The target is a DUF6602 domain-containing protein from Gammaproteobacteria.

Target sequence: MSSSIIGKLLSAQIQAFVNDFSDNAQNVFFDESTNQLIHPGEFGMHRESCIRTFLGTFLPDIYGVSQGFVIGQNGSISHQCDVIIYHKEYTPYFHTPEGQRFFPIESVIAVGEVKSKVDGAVLNDALKKLSNIKIMREQISNAAIATCRPNTEKQFNPQEDIRDQIVTFLLCDEVKCTHNLLAAKVNKSWNDSLPRHRVNLVVSIKSGTYLYKDTDSRPWMYPVEPNGTVLPVQLRTAISPNSHIALFVRYLTMAIEDTTVLYPELTLHLSDQLNCTAVDLKQS

Starting binder sequence: SEEEEEKLRILDELMAALKEAYQEVQNTLNGSGSGGKLSQAERRAAVEAYQKQRSAILDRMREVAS

Predicted structure:
């Protein structure tokens, strides 16, 4: 039995998150007389706020945690992301008067989707959206690396270097399909997607954590090895209370720390707004 | 060390307080010991009171761990 000071604090914080995300949300927003959710929008916002607060307790202050939209250099805009993890120092501040924030893909590190109960249709939708974010990351031009691991000179290549790709995850309360069906959905391709675009982590509060199995049967958060080998999905279920959630936090933070961060190329994001006529001036 | 053992003892007491706070709000929401079914506003208020109590306990745990 763990008795470490840090272990006790982590366990208490995970349990507090579980209590709010799962049980307390149900008890406040479910109407037993109609057998339906009361204020479904507030229910969803509550759960998203729970996960953003929880992640904020584990991430270094250089990372921000928000909701909003990811923007590409070509003018593309993502779906509304439930969780965006970004580097505060390199991310310009764009938001509407209503507080909706826009995040350049260059300095976004991770994107997460938050669901209540997931079946095959919910999985298809969420996983497709997450794969599209990785495709958007591959469309970056004029990459200028701000930080990377290892800290060496290299070219940005999210097609071949897994650390150059954005991290994605799905968090839900309950999986309402078989574990094998979930794994099949993770392995599914959508339009232009490839195995490298697959979600890094899926965590279900009530079922377990889905990640990949490396060639030594160890858990891993990337779907593809550097040599191109596609790794199979594996489920980890808790032996200790909430240990599958602790595993999720461990591998998510590891992936975040390893992810390449770029300087946003605002010239490409704003090319139409920056279009000017040049007038040469006489030099004395 | 004696300082580490004292911190662990205090953390165990605080973890027990967290469990008691959660059990109390669950008993209230499930009707144990309170009587009658709660309205939606009463359920929300009970959860909010628990969340405030829990936050104070977690803050204390962070102070002890630092």
């Amino acid at each position: 039995m763990s008795s470490s000071i840090i272990g006790k604090l982590l366990s208490a914080q995970i349990q507090a998150f579980v209590n709010d995300f799962s049980d307390n949300a149900q008890n406040v927003f479910f109407d037993e007389s109609t057998n339906q959710l009361i204020h479904p929008g507030e229910f969803g916002m509550h759960r998203e706020s729970c996960i953003r607060t929880f992640l904020g307790t584990f991430l270094p202050d250089i990372y921000g945690v928000s909701q909003g939209f990811v923007i590409g250099q070509n003018g593309s805009i993502s779906h509304q992301c439930d969780v965006i993890i970004y580097h505060k120092e390199y991310t310009p501040y764009f938001h509407t008067p209503e507080g909706q924030r826009f995040f350049p893909i260059e300095s976004v590190i991770a994107v997460g989707e938050v669901k209540s109960k997931v079946d095959g249709a919910v999985l298809n939708d969420a996983l497709k959206k997450l794969s599209n974010i990785k495709i958007m990351r591959e469309q970056i031009s004029n990459a200028a690396i701000a930080t990377c691991r290892p800290n060496t000179e290299k070219q940005f290549n999210p097609q071949e270097d897994i650390r150059d790709q954005i991290v994605t995850f799905l968090l839900c309360d309950e999986v309402k399909c078989t574990h094998n069906l979930l794994a099949a959905k993770v392995n599914k391709s959508w339009n232009d997607s490839l195995p490298r675009h697959r979600v890094n982590l899926v965590v279900s509060i009530k079922s377990g954590t889905y990640l990949y199995k490396d060639t030594d049967s160890r858990p891993w958060m990337y779907p593809v090895e550097p040599n191109g080998t596609v790794l199979p999905v594996q489920l980890r279920t808790a032996i200790s209370p909430n240990s599958h959630i602790a595993l999720f936090v461990r591998y998510l933070t590891m992936a975040i720390e390893d992810t390449t961060v770029l300087y946003p190329e605002l010239t490409l994001h704003l090319s139409d707004q920056l279009n000017c006529t040049a007038v040469d001036l006489k030099q004395s | 060390s004696e300082e580490e053992e004292e911190k662990l003892r205090i953390l165990d007491e605080l973890m027990a307080a967290l469990k008691e706070a959660y059990q109390e709000v669950q008993n209230t929401l499930n009707g144990s010991g309170s009587g009658g079914k709660l309205s939606q506003a009463e359920r929300r208020a009970a959860v909010e009171a628990y969340q405030k109590q829990r936050s104070a306990i977690l803050d204390r745990m962070r102070e002890v761990a630092s």

All structures and outcomes here were computed rather than measured, so every statement about binding is a prediction.

The first trial changed Arg44 to Pro in the binder's second helix, and the predicted effect was neutral. The arginine had packed against target Phe29 and formed a salt bridge with target Glu42, whereas proline only grazed target Val28. That salt bridge therefore appeared dispensable. The starting design remained the parent.

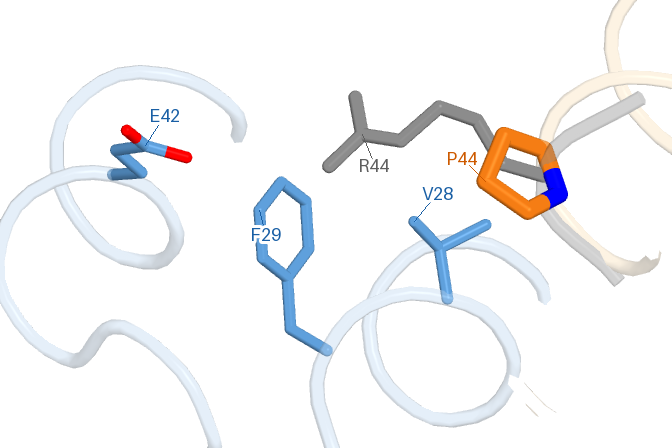
Arg44 to Pro near target Val28, Phe29 and Glu42, with the old side chain gray, the new one orange and target residues blue. Only one of the repeated predictions is pictured each time, with dashes for its possible hydrogen bonds; the text counts only contacts that most of the models share.

Trial 2 combined Lys7 to Phe, Gln40 to Met and Ala65 to Met, and scored far below the parent. Lys7 had rested on target Ile5, Gln40 on target Ile38, and Ala65 had lightly touched target Ile5 and Leu9. The variant could not be placed reliably on the target, so the loss could not be traced to any one substitution.

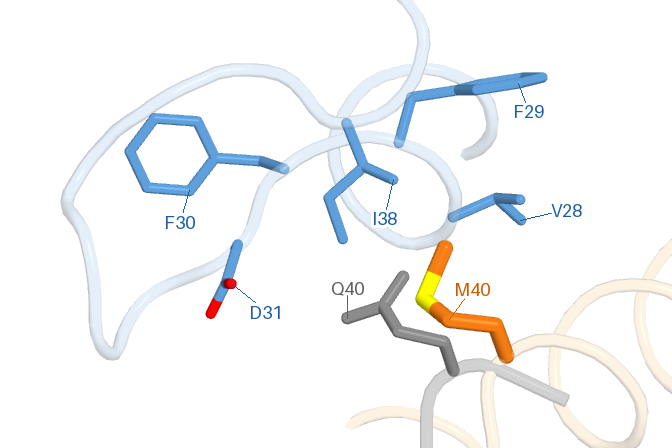
Gln40 to Met, with target Val28, Phe29, Phe30, Asp31 and Ile38.

Lys7 to Trp, alone in the first helix, was predicted to bind worse in trial 3. Tryptophan lay against target Ile5 as lysine had. Elsewhere, binder Gln40 gained a hydrogen bond to the backbone of target Val28, while binder Arg62 lost its bond to target Gln13. The bulky ring found no new partner and may have shifted the binder.

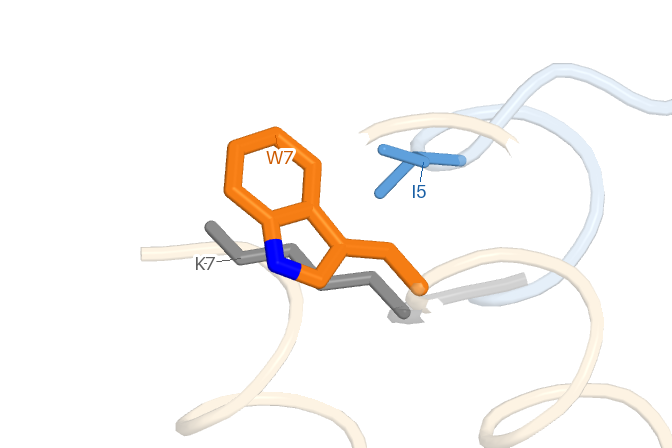
Lys7 to Trp beside target Ile5.

In trial 4, Gln40 to Gly left the ranking essentially unchanged. Glycine gave up the packing on target Ile38, and the binder also lost the hydrogen bond from Tyr50 to target Asn19 and the packing of Gln51 on target Asp20. None of these contacts seemed essential.

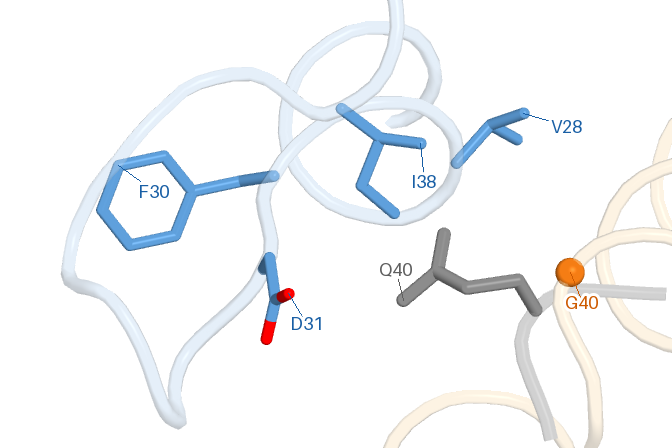
Gln40 to Gly, with target Val28, Phe30, Asp31 and Ile38.

Trial 5, Leu29 to Gln in the first helix, was also predicted to be neutral. Both side chains packed on target Asn27, which suggested that this polar neighbor had no particular need for a hydrophobic partner.

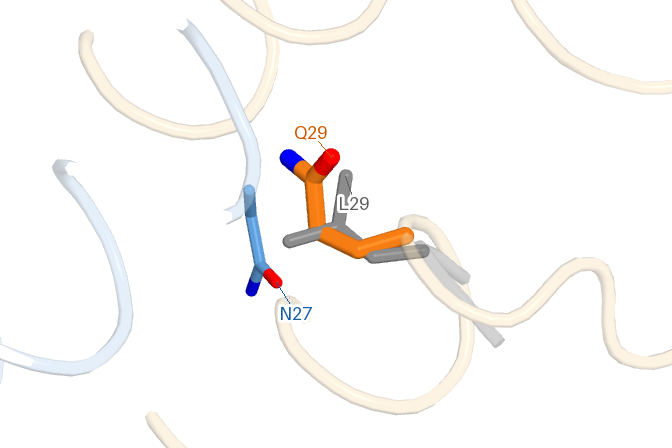
Leu29 to Gln beside target Asn27.

Leu8 to Tyr, Asp12 to Trp and Ala65 to Val together made a poorer predicted binder in trial 6. In the parent, Leu8 packed on target Ile5 and Lys8, and Asp12 formed a salt bridge with that lysine. No dependable model of the new complex emerged. Crowding or the loss of the charge pair could have contributed, but neither could be separated from the change at position 65.

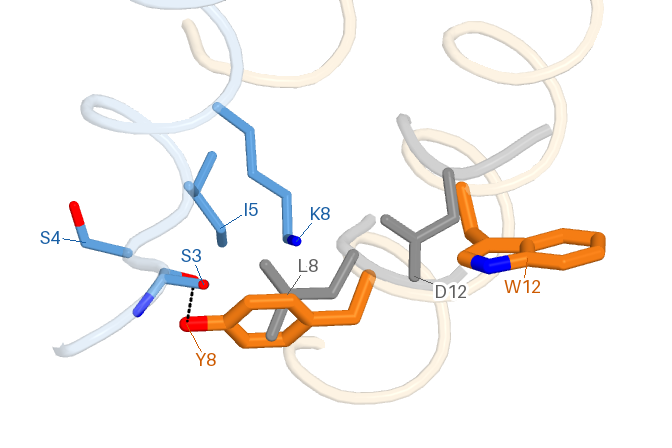
Leu8 to Tyr and Asp12 to Trp, with target Ser3, Ser4, Ile5 and Lys8.

Trial 7 changed Tyr50 to Asn in the second helix and scored level with the parent. The shorter side chain lost the hydrogen bond to target Asn19 and made no lasting contact in its place. Binder Leu58 gained packing on target Gln13, while binder Arg54 moved off target Ala16. As in trial 4, the bond to Asn19 appeared optional.

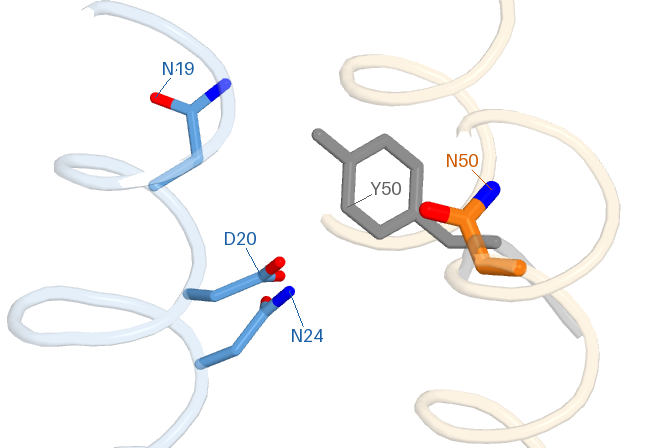
Tyr50 to Asn, with target Asn19, Asp20 and Asn24.

With Leu18 to Tyr, Leu29 to Tyr and Ala65 to Glu, trial 8 ranked lower than the parent. Leu18 had only brushed target Ala12, whereas Tyr18 packed on Ala12, Gln15 and Ala16 and hydrogen-bonded to Asn19 and the Ala16 backbone. Tyr29 stayed on target Asn27. Glu65 pressed against target Ile5 and Leu9, and binder Arg62 lost its bond to target Gln13. A charge against hydrophobic side chains may have been costly, though it was not tested alone. A larger contact area had not produced a better prediction.

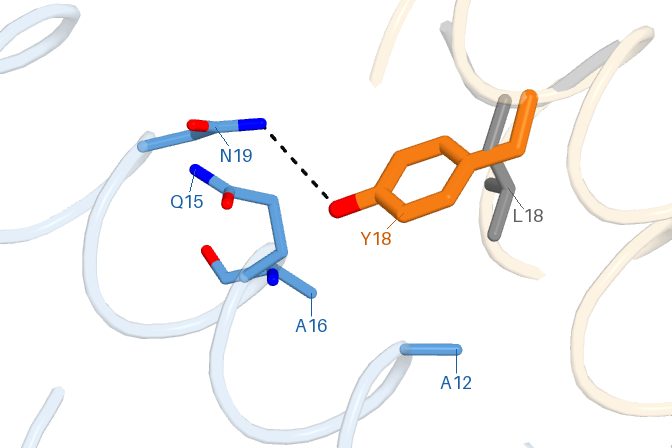
Leu18 to Tyr, with target Ala12, Gln15, Ala16 and Asn19.

Arg54 to Glu, in the second helix, was predicted to bind better in trial 9. Glutamate kept the packing on target Ala16 but replaced a salt bridge to target Asp20 with a nearby like charge, so the local contacts did not explain the gain. Binder Met15 moved from target Lys8 to Ala12 and Gln15, binder Leu58 gained target Gln13, and binder Gln51 lost its packing on Asp20. The helices may have settled into a better overall fit. This design became the parent.

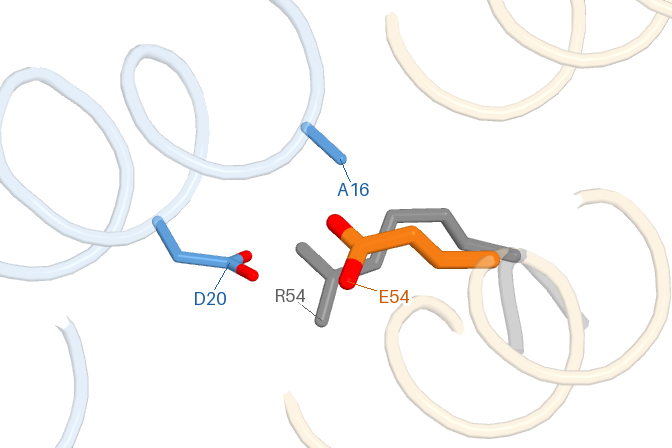
Arg54 to Glu, with target Ala16 and Asp20.

Trial 10 introduced Leu8 to Glu, Asp12 to Glu and Arg43 to His, and was a far poorer predicted binder. Leu8 had packed on target Ser4, Ile5 and Lys8, Asp12 had paired with Lys8, and Arg43 had hydrogen-bonded to the backbone of target Asn27. The binder now sat differently, with neither glutamate in stable contact and His43 just reaching target Asp192. Changing both ends of the interface at once left the cause unresolved.

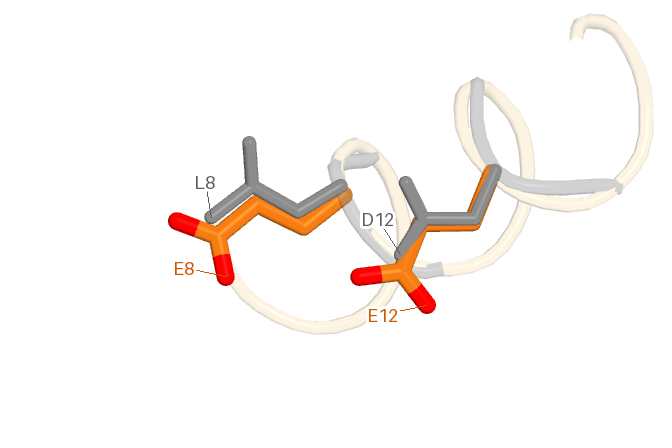
Leu8 to Glu and Asp12 to Glu, with the old binder laid onto the new pose and no target residue close enough to draw.

In trial 11, Gln40 to Phe ranked about even with the parent. Glutamine had only skimmed target Val28, Phe29 and Ile38, while the ring packed on these and on His39. Binder Arg43 also gained packing on Val28 and a hydrogen bond to its backbone. This largely hydrophobic patch accommodated an aromatic side chain, but covering it brought no clear predicted benefit.

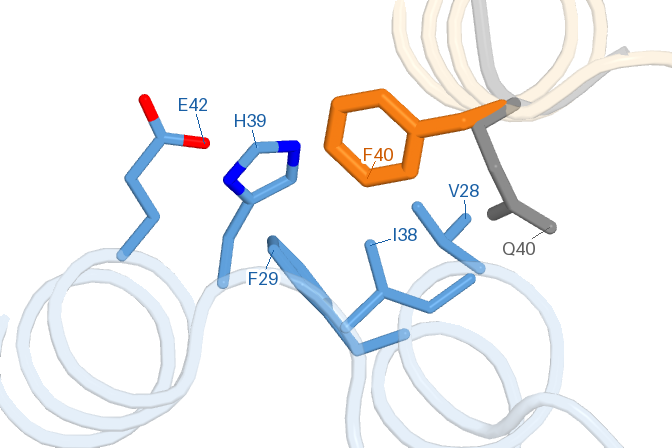
Gln40 to Phe, with target Val28, Phe29, Ile38, His39 and Glu42.

Gln40 to Ala, Arg62 to His and Ala65 to Met, all in the second helix, were predicted to be strongly deleterious in trial 12. Ala40 kept only a faint contact with target Ile38. His62 preserved the arginine's packing on target Leu9 and its hydrogen bond to Gln13, and Met65 packed on target Ile5 and Ile6. These contacts offered little explanation. Since glycine had been tolerated at position 40, suspicion fell more on positions 62 and 65.

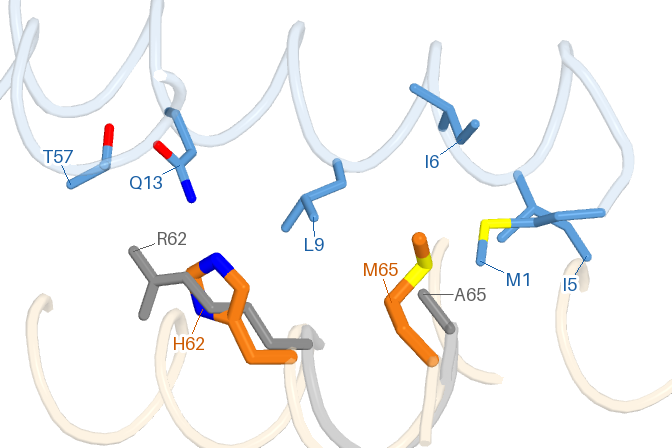
Ala65 to Met and Arg62 to His, with target Met1, Ile5, Ile6, Leu9, Gln13 and Thr57.

Trial 13 changed Tyr22 to Phe in the first helix and scored above the parent. The ring still packed on target Asn19 and Asp23, but the hydrogen bond to Asp23 went with the hydroxyl. That bond may not have repaid the cost of stripping water from the polar groups. Phe22 joined Glu54 in the new parent.

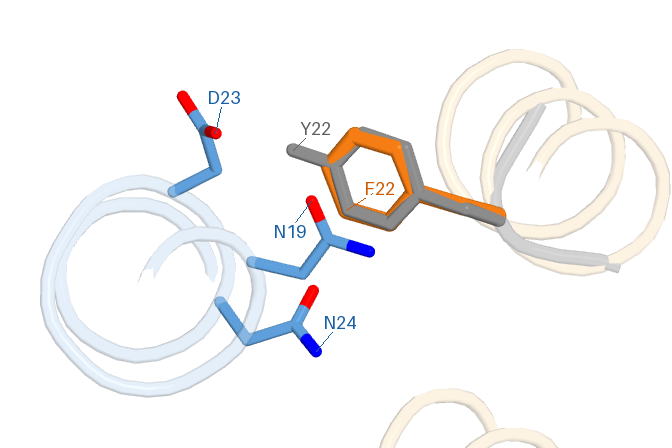
Tyr22 to Phe, with target Asn19, Asp23 and Asn24.

Arg62 to Ile was predicted to bind worse in trial 14. Arginine had laid its chain on target Leu9 and hydrogen-bonded to target Gln13, and the short, branched isoleucine hardly reached either. New packing of binder Leu18 on target Gln15 did not compensate. The position seemed to need both reach and a polar tip.

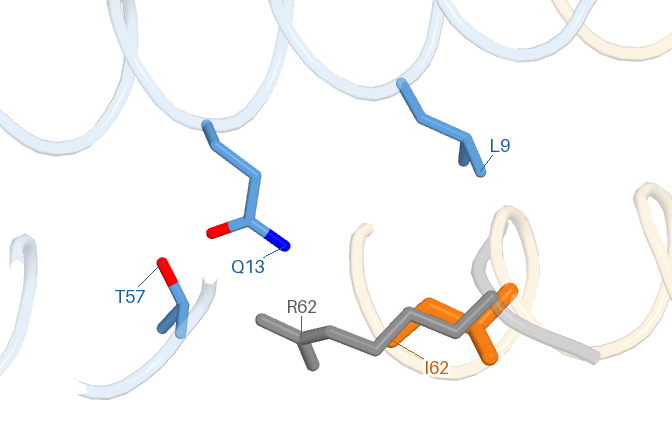
Arg62 to Ile, with target Leu9, Gln13 and Thr57.

In trial 15, Arg43 to Val ranked far lower than the parent. Valine could not replace the hydrogen bond to the backbone of target Asn27 and had no persistent target contact. Binder Gln26 also lost its bonds to target Asn24 and Asn27, and binder Gln40 lost a bond to target His39. Arg43 therefore appeared to steady the surrounding polar network, which may also have mattered in trial 10.

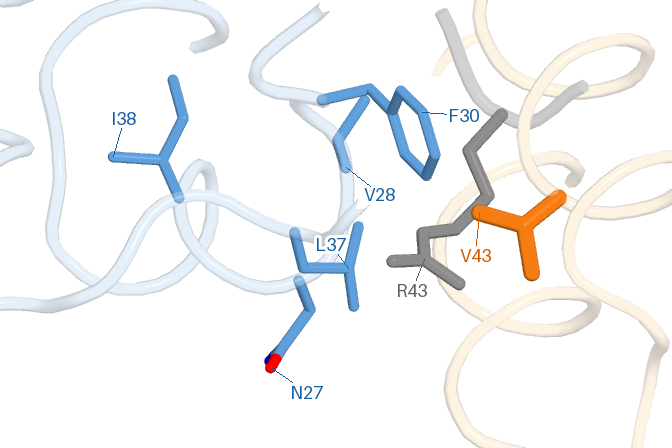
Arg43 to Val, with target Asn27, Val28, Phe30, Leu37 and Ile38.

Trial 16 combined Glu2 to Pro, Gln40 to Tyr and Glu48 to Ala, giving a better predicted binder. Positions 2 and 48 made no stable target contact before or after. Gln40 had packed on target Val28 and Ile38 and bonded to His39. Tyr40 packed on target Val28, Phe29, His39 and Glu42 and hydrogen-bonded to Glu42, while binder Arg44 gained packing on Val28. Given the neutral result for Phe40, the hydroxyl was a plausible contributor, but removing two negative charges or altering the start of the first helix could also have helped. All three substitutions were kept.

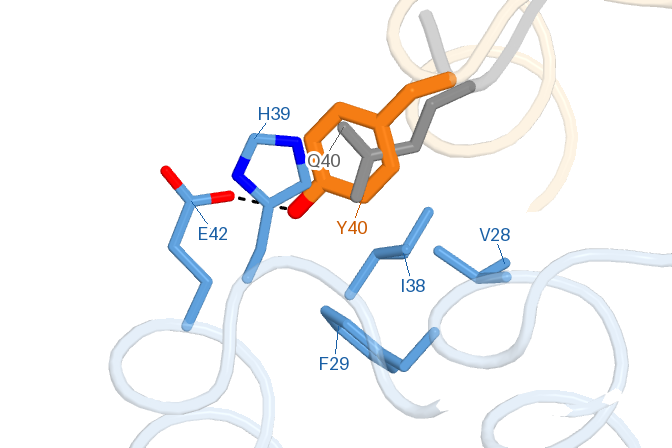
Gln40 to Tyr, with target Val28, Phe29, Ile38, His39 and Glu42.

That design was the best overall. It carried Pro2, Phe22, Tyr40, Ala48 and Glu54, had a confidently modeled interface, and was predicted to bind far better than the starting design.

Final binder sequence: SPEEEEKLRILDELMAALKEAFQEVQNTLNGSGSGGKLSYAERRAAVAAYQKQESAILDRMREVAS

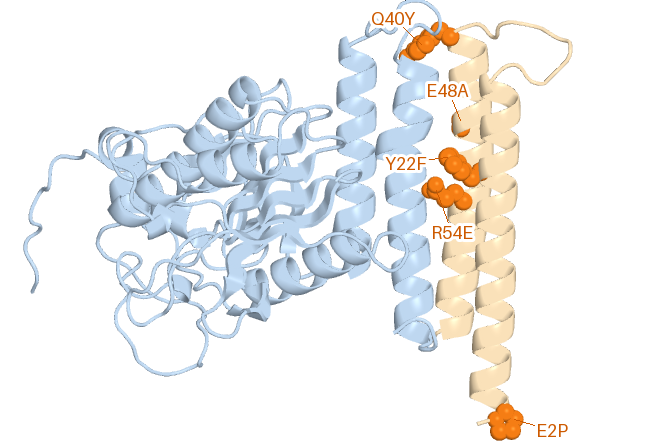
The whole final complex, with the target pale blue, the binder pale orange and the side chains that differ from the start as orange spheres.

Overall, the predictions favored a binder held at both ends of the site. At one end, Arg43 bonded to the backbone of target Asn27 and, in the final design, paired with target Glu32, while Gln26 bonded to target Asn24 and Asn27. At the other, Arg62 spanned target Leu9 and Gln13, and Leu8 and Asp12 supplied packing and a countercharge around target Ile5 and Lys8. Binder Leu11, Met15, Val47, Leu58 and Met61 provided hydrophobic packing along the site, though none was varied.

Between the ends, the predictions preferred Phe to Tyr at binder position 22 and Glu to Arg at 54, despite the loss of a polar bond in each case. Positions 29, 44 and 50 tolerated the substitutions tried. Position 40 accepted small or aromatic side chains, with Tyr present in the best design. The predictions argued against short hydrophobic replacements for Arg43 or Arg62 and against Trp at position 7. Every design that enlarged Ala65 or replaced Leu8 and Asp12 also ranked lower, although those substitutions were never tested alone.